# A minibinder against a STAS/SEC14 domain-containing protein

The target was a STAS/SEC14 domain-containing protein from Actinomycetes, or possibly one domain of it. Its site was a mostly helical surface rich in aromatic residues and methionines.

Target sequence: MIRMLDGMPEGVLGVETLDRLTAEDYTGTLLPALDTAVKESGKIRIVLVFRAKFEGMEPGAAWQDLKMGVRDWNAWERIALVTDHAWMKDGFRLFAWAMPGEARAFGLAEQDDAVTWAAGKR

The starting design, a three-helix minibinder of 65 residues: SQERVKAMIAFTEEMLKKGKVDFVLDFFVDVALRRVAGDDGVDEETKEELKKLAERVEEALEKRQ

Folding the sequences together gives this model.
């Protein structure tokens, strides 16, 4: 189950994962929101929140589609990862060099900072 | 950026050993593979090591089904 966050600054997508990212969540909610952002401005600024209950993604075709969707690399402008899972933060920071756009990791208590950063000027 | 890729490999091996294999780890490794594909600063042995590691991550994900 994912939820689009309310109250985001203009031009910022907020997405929260609650327990498990399903194929339907990905294809029915996340992908359309990303497509809309690209159509409206050509750029994606996103805040991804992974709660402590996050249990991963349903495997299969939706996962492969996610990986192929990264092919729009020029659209990614800022990617904020918000989680208290230490391995996710450590991994995201280590792999940030390879990420499209600017990428930063934040703890859950820093979610407002993440939103501010994602909305900020370059 | 030979050292950075070696650190990525070590991180991924640690996650595999701990059983922390999910789509996030697979995504990290896939992004790294794409980044190094044309990078002359990373030797071919290290690129091959990362490729084999990506295969191990995908195999581990399939076993979780």
């Amino acid at each position: 189950m994912i939820r689009m966050l309310d109250g985001m600054p203009e031009g910022v997508l907020g997405v929260e994962t609650l327990d498990r990212l399903t194929a339907e969540d990905y294809t029915g909610t996340l992908l359309p929101a990303l497509d809309t952002a690209v159509k409206e401005s050509g750029k994606i600024r996103i805040v991804l929140v992974f709660r402590a209950k996050f249990e991963g993604m349903e495997p299969g075709a939706a996962w492969q589609d996610l990986k192929m969707g990264v092919r729009d690399w020029n659209a990614w402008e800022r990617i904020a990862l918000v989680t208290d899972h230490a391995w996710m933060k450590d991994g995201f920071r280590l792999f940030a060099w390879a990420m499209p756009g600017e990428a930063r990791a934040f703890g859950l208590a820093e979610q407002d900072d993440a939103v501010t950063w994602a909305a900020g000027k370059r | 950026s030979q050292e950075r890729v070696k650190a990525m490999i070590a991180f991924t091996e640690e996650m595999l050993k701990k059983g922390k294999v999910d789509f996030v780890l697979d995504f990290f490794v896939d992004v790294a593979l794409r980044r190094v594909a044309g990078d002359d600063g990373v030797d071919e042995e290290t690129k091959e090591e990362l490729k084999k590691l990506a295969e191990r991550v995908e195999e581990a994900l399939e076993k979780r089904q």

Nothing was measured at the bench; structures and binding outcomes alike were computed. Each mutant was compared with the reference, the best design up to that point. Throughout, substituted residues belong to the binder, and the residues they touch belong to the target.

## The rim at target K67

The first mutant combined K20V, D26L and D30R. Binder K20 had touched W87 from a loop. On helix 2, D26 had hydrogen-bonded to W63 and formed a salt bridge with K67, which D30 also touched. For this mutant, we'd expect stronger binding, and it became the reference. V20 kept W87, while L26 and R30 both met L66. Covering that leucine may have outweighed the lost polar bonds.

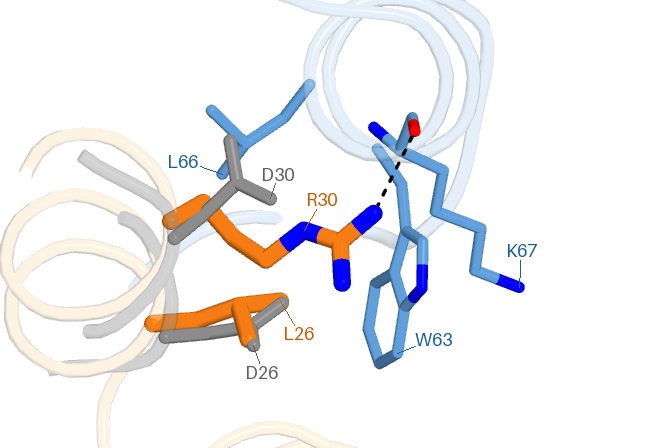
Binder D26L and D30R beside target W63, L66 and K67, with old side chains gray, new ones orange and target residues blue. Dashes in these pictures mark polar contacts in a single prediction; a bond that most other predictions lack is treated as absent in the text.

## The face around target F95 and W97

R4M, F28M and E58I changed residues that had touched, respectively, W97; G91, F92, F95 and M99; and W63 and K67. Their predicted effect was to weaken binding. M4 kept W97, but M28 lost M99 and I58 gave up a salt bridge to K67. A flexible methionine probably filled the ring's space less well.

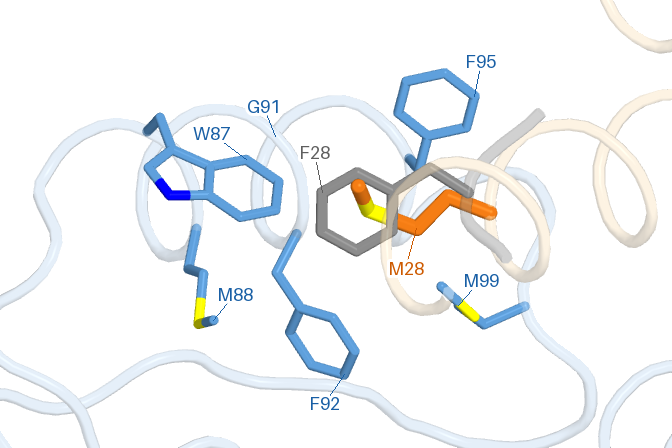
Binder F28M among target G91, F92, F95 and M99.

Next came F11R, R35E and E62D. Binder F11 had covered D90, G91, L94 and F95, R35 had touched W97 and A98, and E62 had met W63. The binder's modelled hold was far weaker. No reliable pose emerged, though putting a charge on that largely nonpolar patch was a plausible cost.

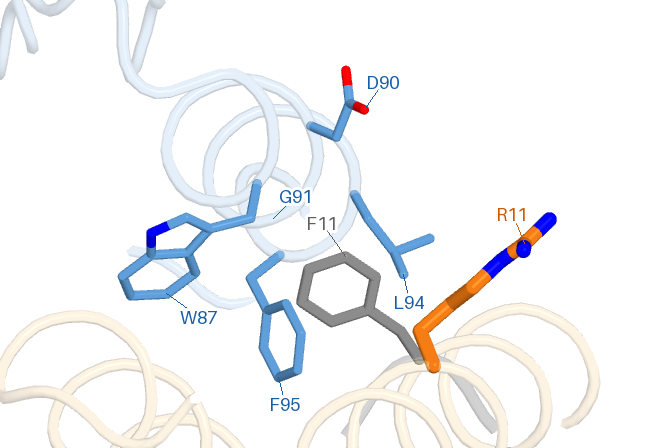
Binder F11R, overlaid on the earlier pose, near target D90, G91, L94 and F95.

V5I, R35V and L61V altered contacts with W97, with W97 and A98, and with W63, respectively. We'd expect weaker binding than the reference's. All those partners remained, and V35 added W73, so the contacts did not explain the decline.

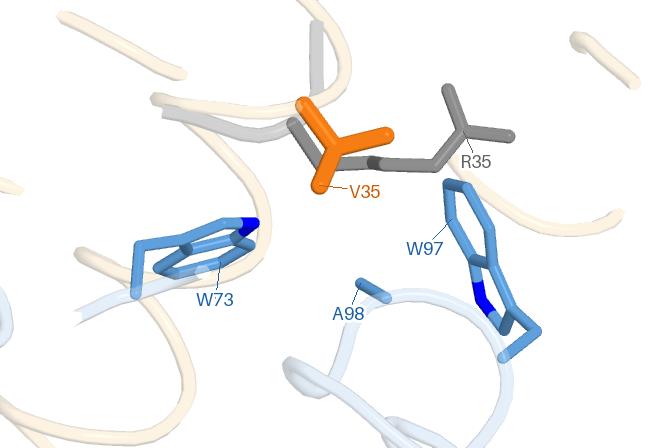
Binder R35V beside target W73, W97 and A98.

## The ridge at target W63 and L66

L25F, L26F and F27L changed helix 2 neighbours that had rested on W87, on L66, and on L66 and M99. Together they were predicted to weaken binding. F25 kept W87, F26 shifted to K67, and L27 lost M99. Binder F11 and M15 also lost contacts, suggesting that helix 1 sat less snugly.

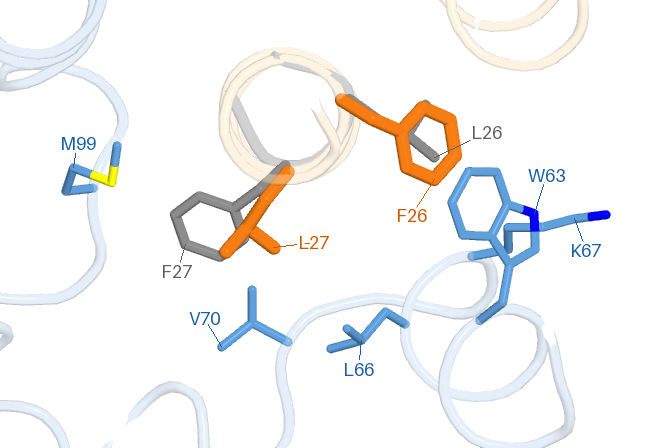
Binder F27L and L26F near target L66, K67 and M99.

Another mutant paired L26F with E58Q and L61I. Binder L26 had touched L66; on helix 3, E58 and L61 had met W63, with E58 also salt-bridged to K67. The computed hold was stronger, and all three substitutions were carried forward. F26 spanned W63, L66 and K67, Q58 kept its partners without the salt bridge, and I61 stayed on W63. The ring's broader coverage may have helped, but L26F had also appeared in the preceding, weaker mutant, so its companions mattered.

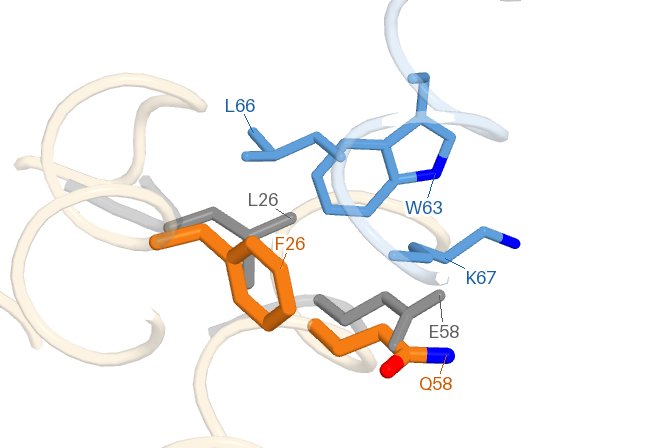
Binder L26F and E58Q beside target W63, L66 and K67.

## Between target F54 and W87

V24I, F26L and R64A followed. Binder V24 had nestled against F50, W87 and M88, F26 had spanned the ridge, and R64 had lacked a steady partner. Here we'd expect weaker binding. I24 added F54 and M57, but L26 only grazed L66, A64 stayed free, and binder F23 lost F54 and G56. Reduced ridge coverage or crowding by I24 could have been responsible.

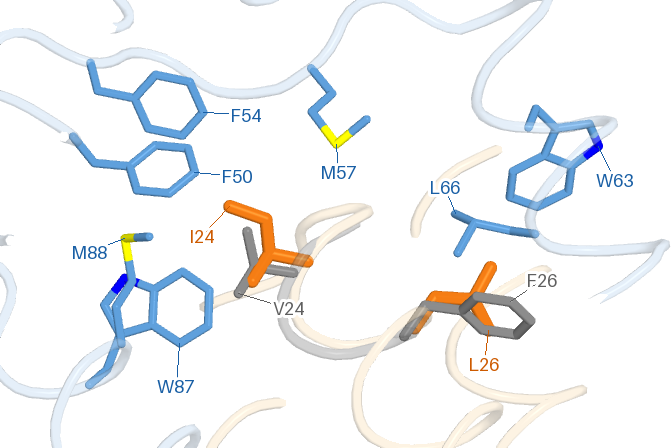
Binder V24I and F26L among target F50, F54, M57, L66 and W87.

F11L, L25P and F28Y replaced residues lying against W87 and the F95 patch, against W87 alone, and against G91, F92, F95 and M99. Their predicted effect was a large loss of binding, and the complex could not be placed with confidence. Proline may have disrupted helix 2, and tyrosine's hydroxyl may have suited its nonpolar surroundings poorly.

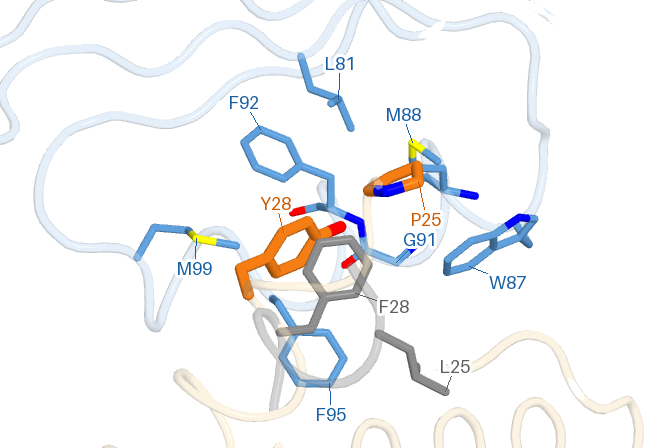
Binder F28Y and L25P, overlaid on the earlier pose, near target W87, F92, F95 and M99.

F23Y came with V24I and F26L. Binder F23 had touched F54, G56, M57, W63 and L66, with V24 by F50, W87 and M88, and F26 on the ridge. The modelled hold was weaker. Y23 met only M57 and P59, I24 traded F50 for F54 and M57, and L26 had no lasting contact. The hydroxyl perhaps displaced the ring, although the other substitutions had already featured in a decline.

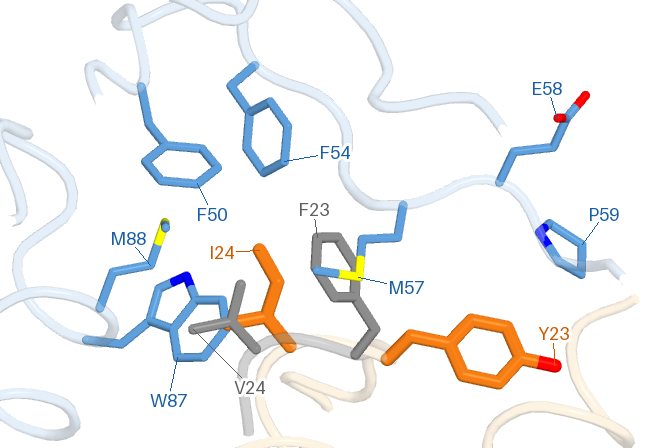
Binder F23Y and V24I near target F50, F54, M57 and P59.

## The flanks at target W63 and L94

R30A, R35A and E62K were tried together. Binder R30 had hydrogen-bonded to the M68 backbone, R35 had lain along W97 and A98, and E62 had bonded to W63 and salt-bridged K67. We'd expect far weaker binding. A30 touched only L66, A35 only A98, and K62 nothing steadily. Lost polar bonds and repulsion from target K67 were likely contributors.

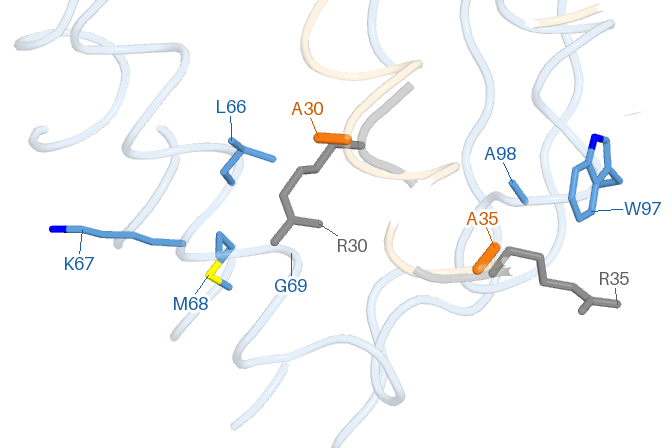
Binder R35A and R30A beside target M68, G69, W97 and A98.

A7I, F23V and F26W changed an alanine that had brushed L94 and the rings stretching from target F54 to K67. They were predicted to leave binding about as it was, and the reference stayed. I7 settled against L94, V23 kept all its partners except L66, and W26 still spanned the ridge. Position 23 apparently tolerated a smaller hydrophobe, though gains and losses may have cancelled.

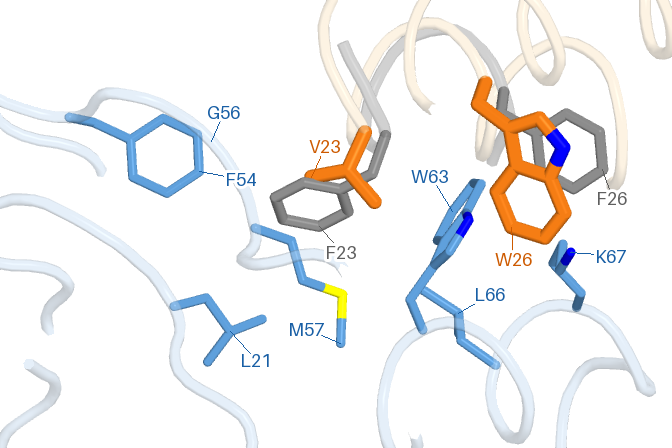
Binder F23V and F26W among target F54, M57, W63, L66 and K67.

T12Y, D39I and I61L replaced light contacts with F95 and W97 and a firmer one with W63. The computed hold was far weaker. Y12 hydrogen-bonded to the G91 backbone, I39 found no steady partner, and L61 kept W63. Binder F11 and F23 lost contacts, so the bulky tyrosine may have wedged the surfaces apart.

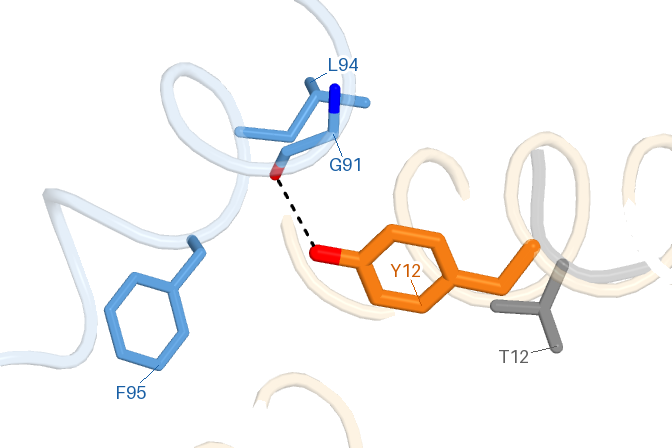
Binder T12Y beside target G91, L94 and F95.

## Along binder helix 2

V24F, A32G and E62R altered contacts with F50, W87 and M88, with F95, and with W63 and K67. We'd expect much weaker binding. F24 added F54, but G32 left F95 and R62 disengaged. Glycine may have loosened the helix, and a positive charge again probably suited target K67 poorly.

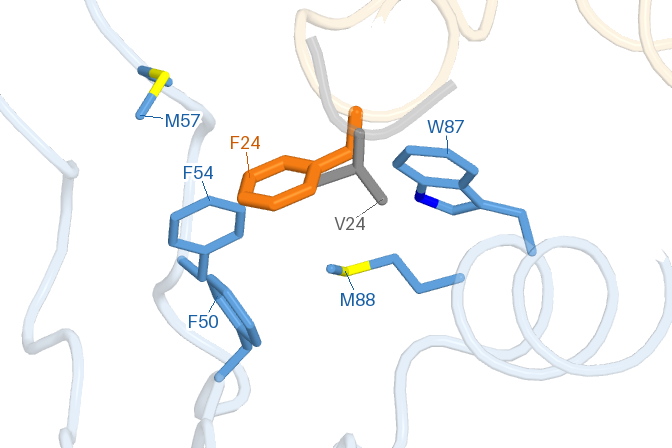
Binder V24F among target F50, F54, W87 and M88.

V20A, F27L and F28L trimmed residues touching W87; L66, V70 and M99; and G91, F92, F95 and M99. The predicted effect was weaker binding. A20 left W87, L27 only skimmed L66 and V70, and both leucines lost M99, probably because they lacked the rings' reach.

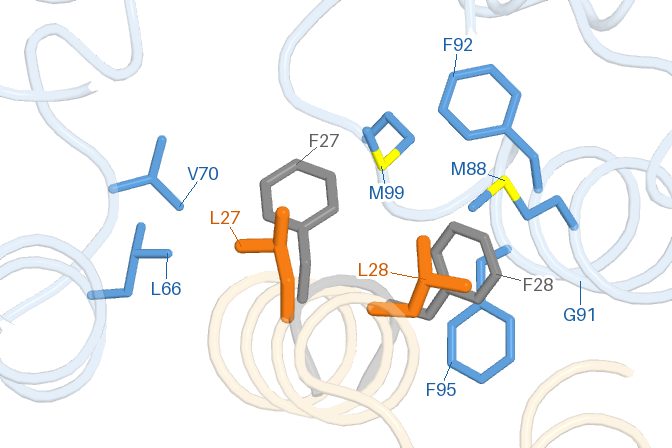
Binder F28L and F27L near target L66, V70, F95 and M99.

A7N, V20L and R34T changed a glancing contact with L94 and fuller ones with W87 and W73. The modelled hold was essentially unchanged, and the reference was kept. Each new residue retained its partner, suggesting that these positions were forgiving.

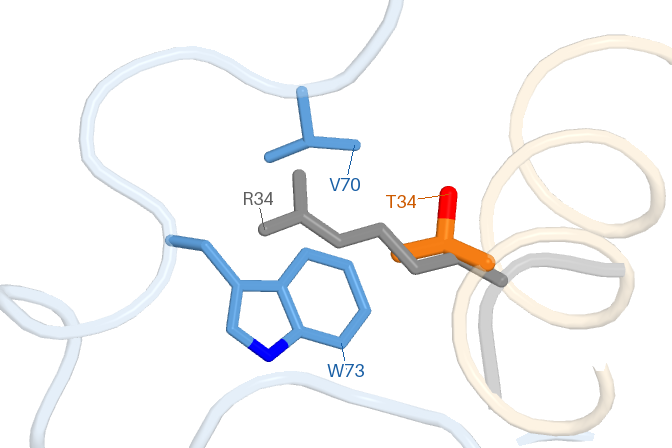
Binder R34T beside target V70 and W73.

R30L, V31I and Q58E replaced residues that had met M68 and G69; W73, A98 and M99; and W63 and K67. We'd expect far weaker binding. L30 moved to W63 and lost the backbone bond, I31 traded A98 for V70, and E58 regained the salt bridge. That backbone bond had also vanished in neutral mutants, so contacts lost by binder M8, F11 and M15 pointed instead to a shifted fit.

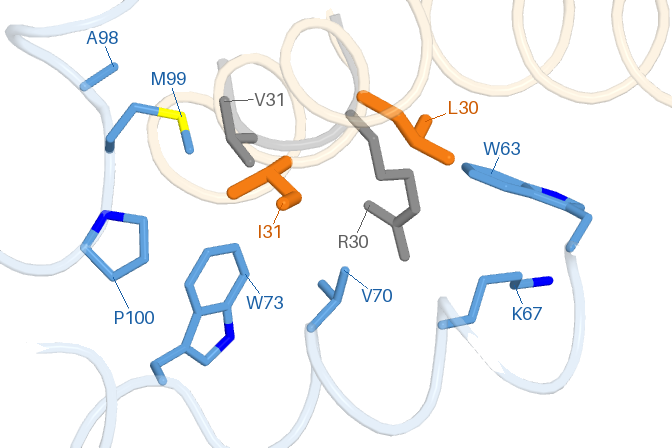
Binder V31I and R30L near target W63, V70, W73 and M99.

## The whole interface

The best design came from the sixth mutant and carried K20V, D26F, D30R, E58Q and L61I relative to the start. It was predicted to bind far better than the starting design, with a confidently modelled interface.

Final sequence: SQERVKAMIAFTEEMLKKGVVDFVLFFFVRVALRRVAGDDGVDEETKEELKKLAERVQEAIEKRQ

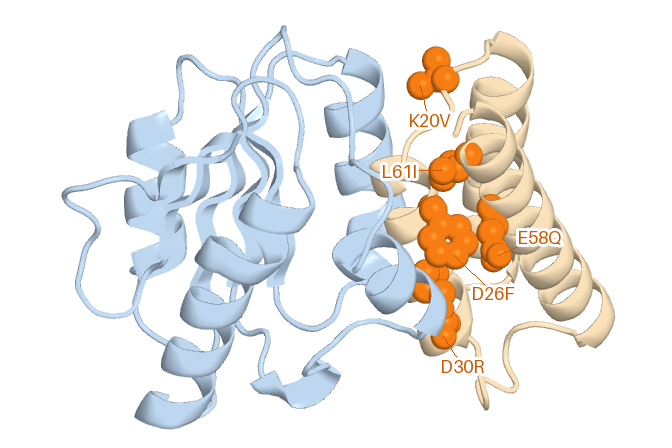
The final complex, with the target pale blue, the binder pale orange and side chains that differ from the start as orange spheres.

Because substitutions came in groups, lessons about single positions remained inferences. The predictions favored a hydrophobic binder face: phenylalanines at 11, 27 and 28 around target F95 and M99, an aromatic ring at 26 across target W63, L66 and K67, a nonpolar residue at 23 and valine at 24. Around it, they favored binder arginines at 30 and 35, glutamine at 58, isoleucine at 61 and glutamate at 62, while positions 7 and 34 allowed variety. They disfavored positive charge at 11 or 62, bulk at 12, smaller side chains at 27 and 28, and proline or glycine within helix 2.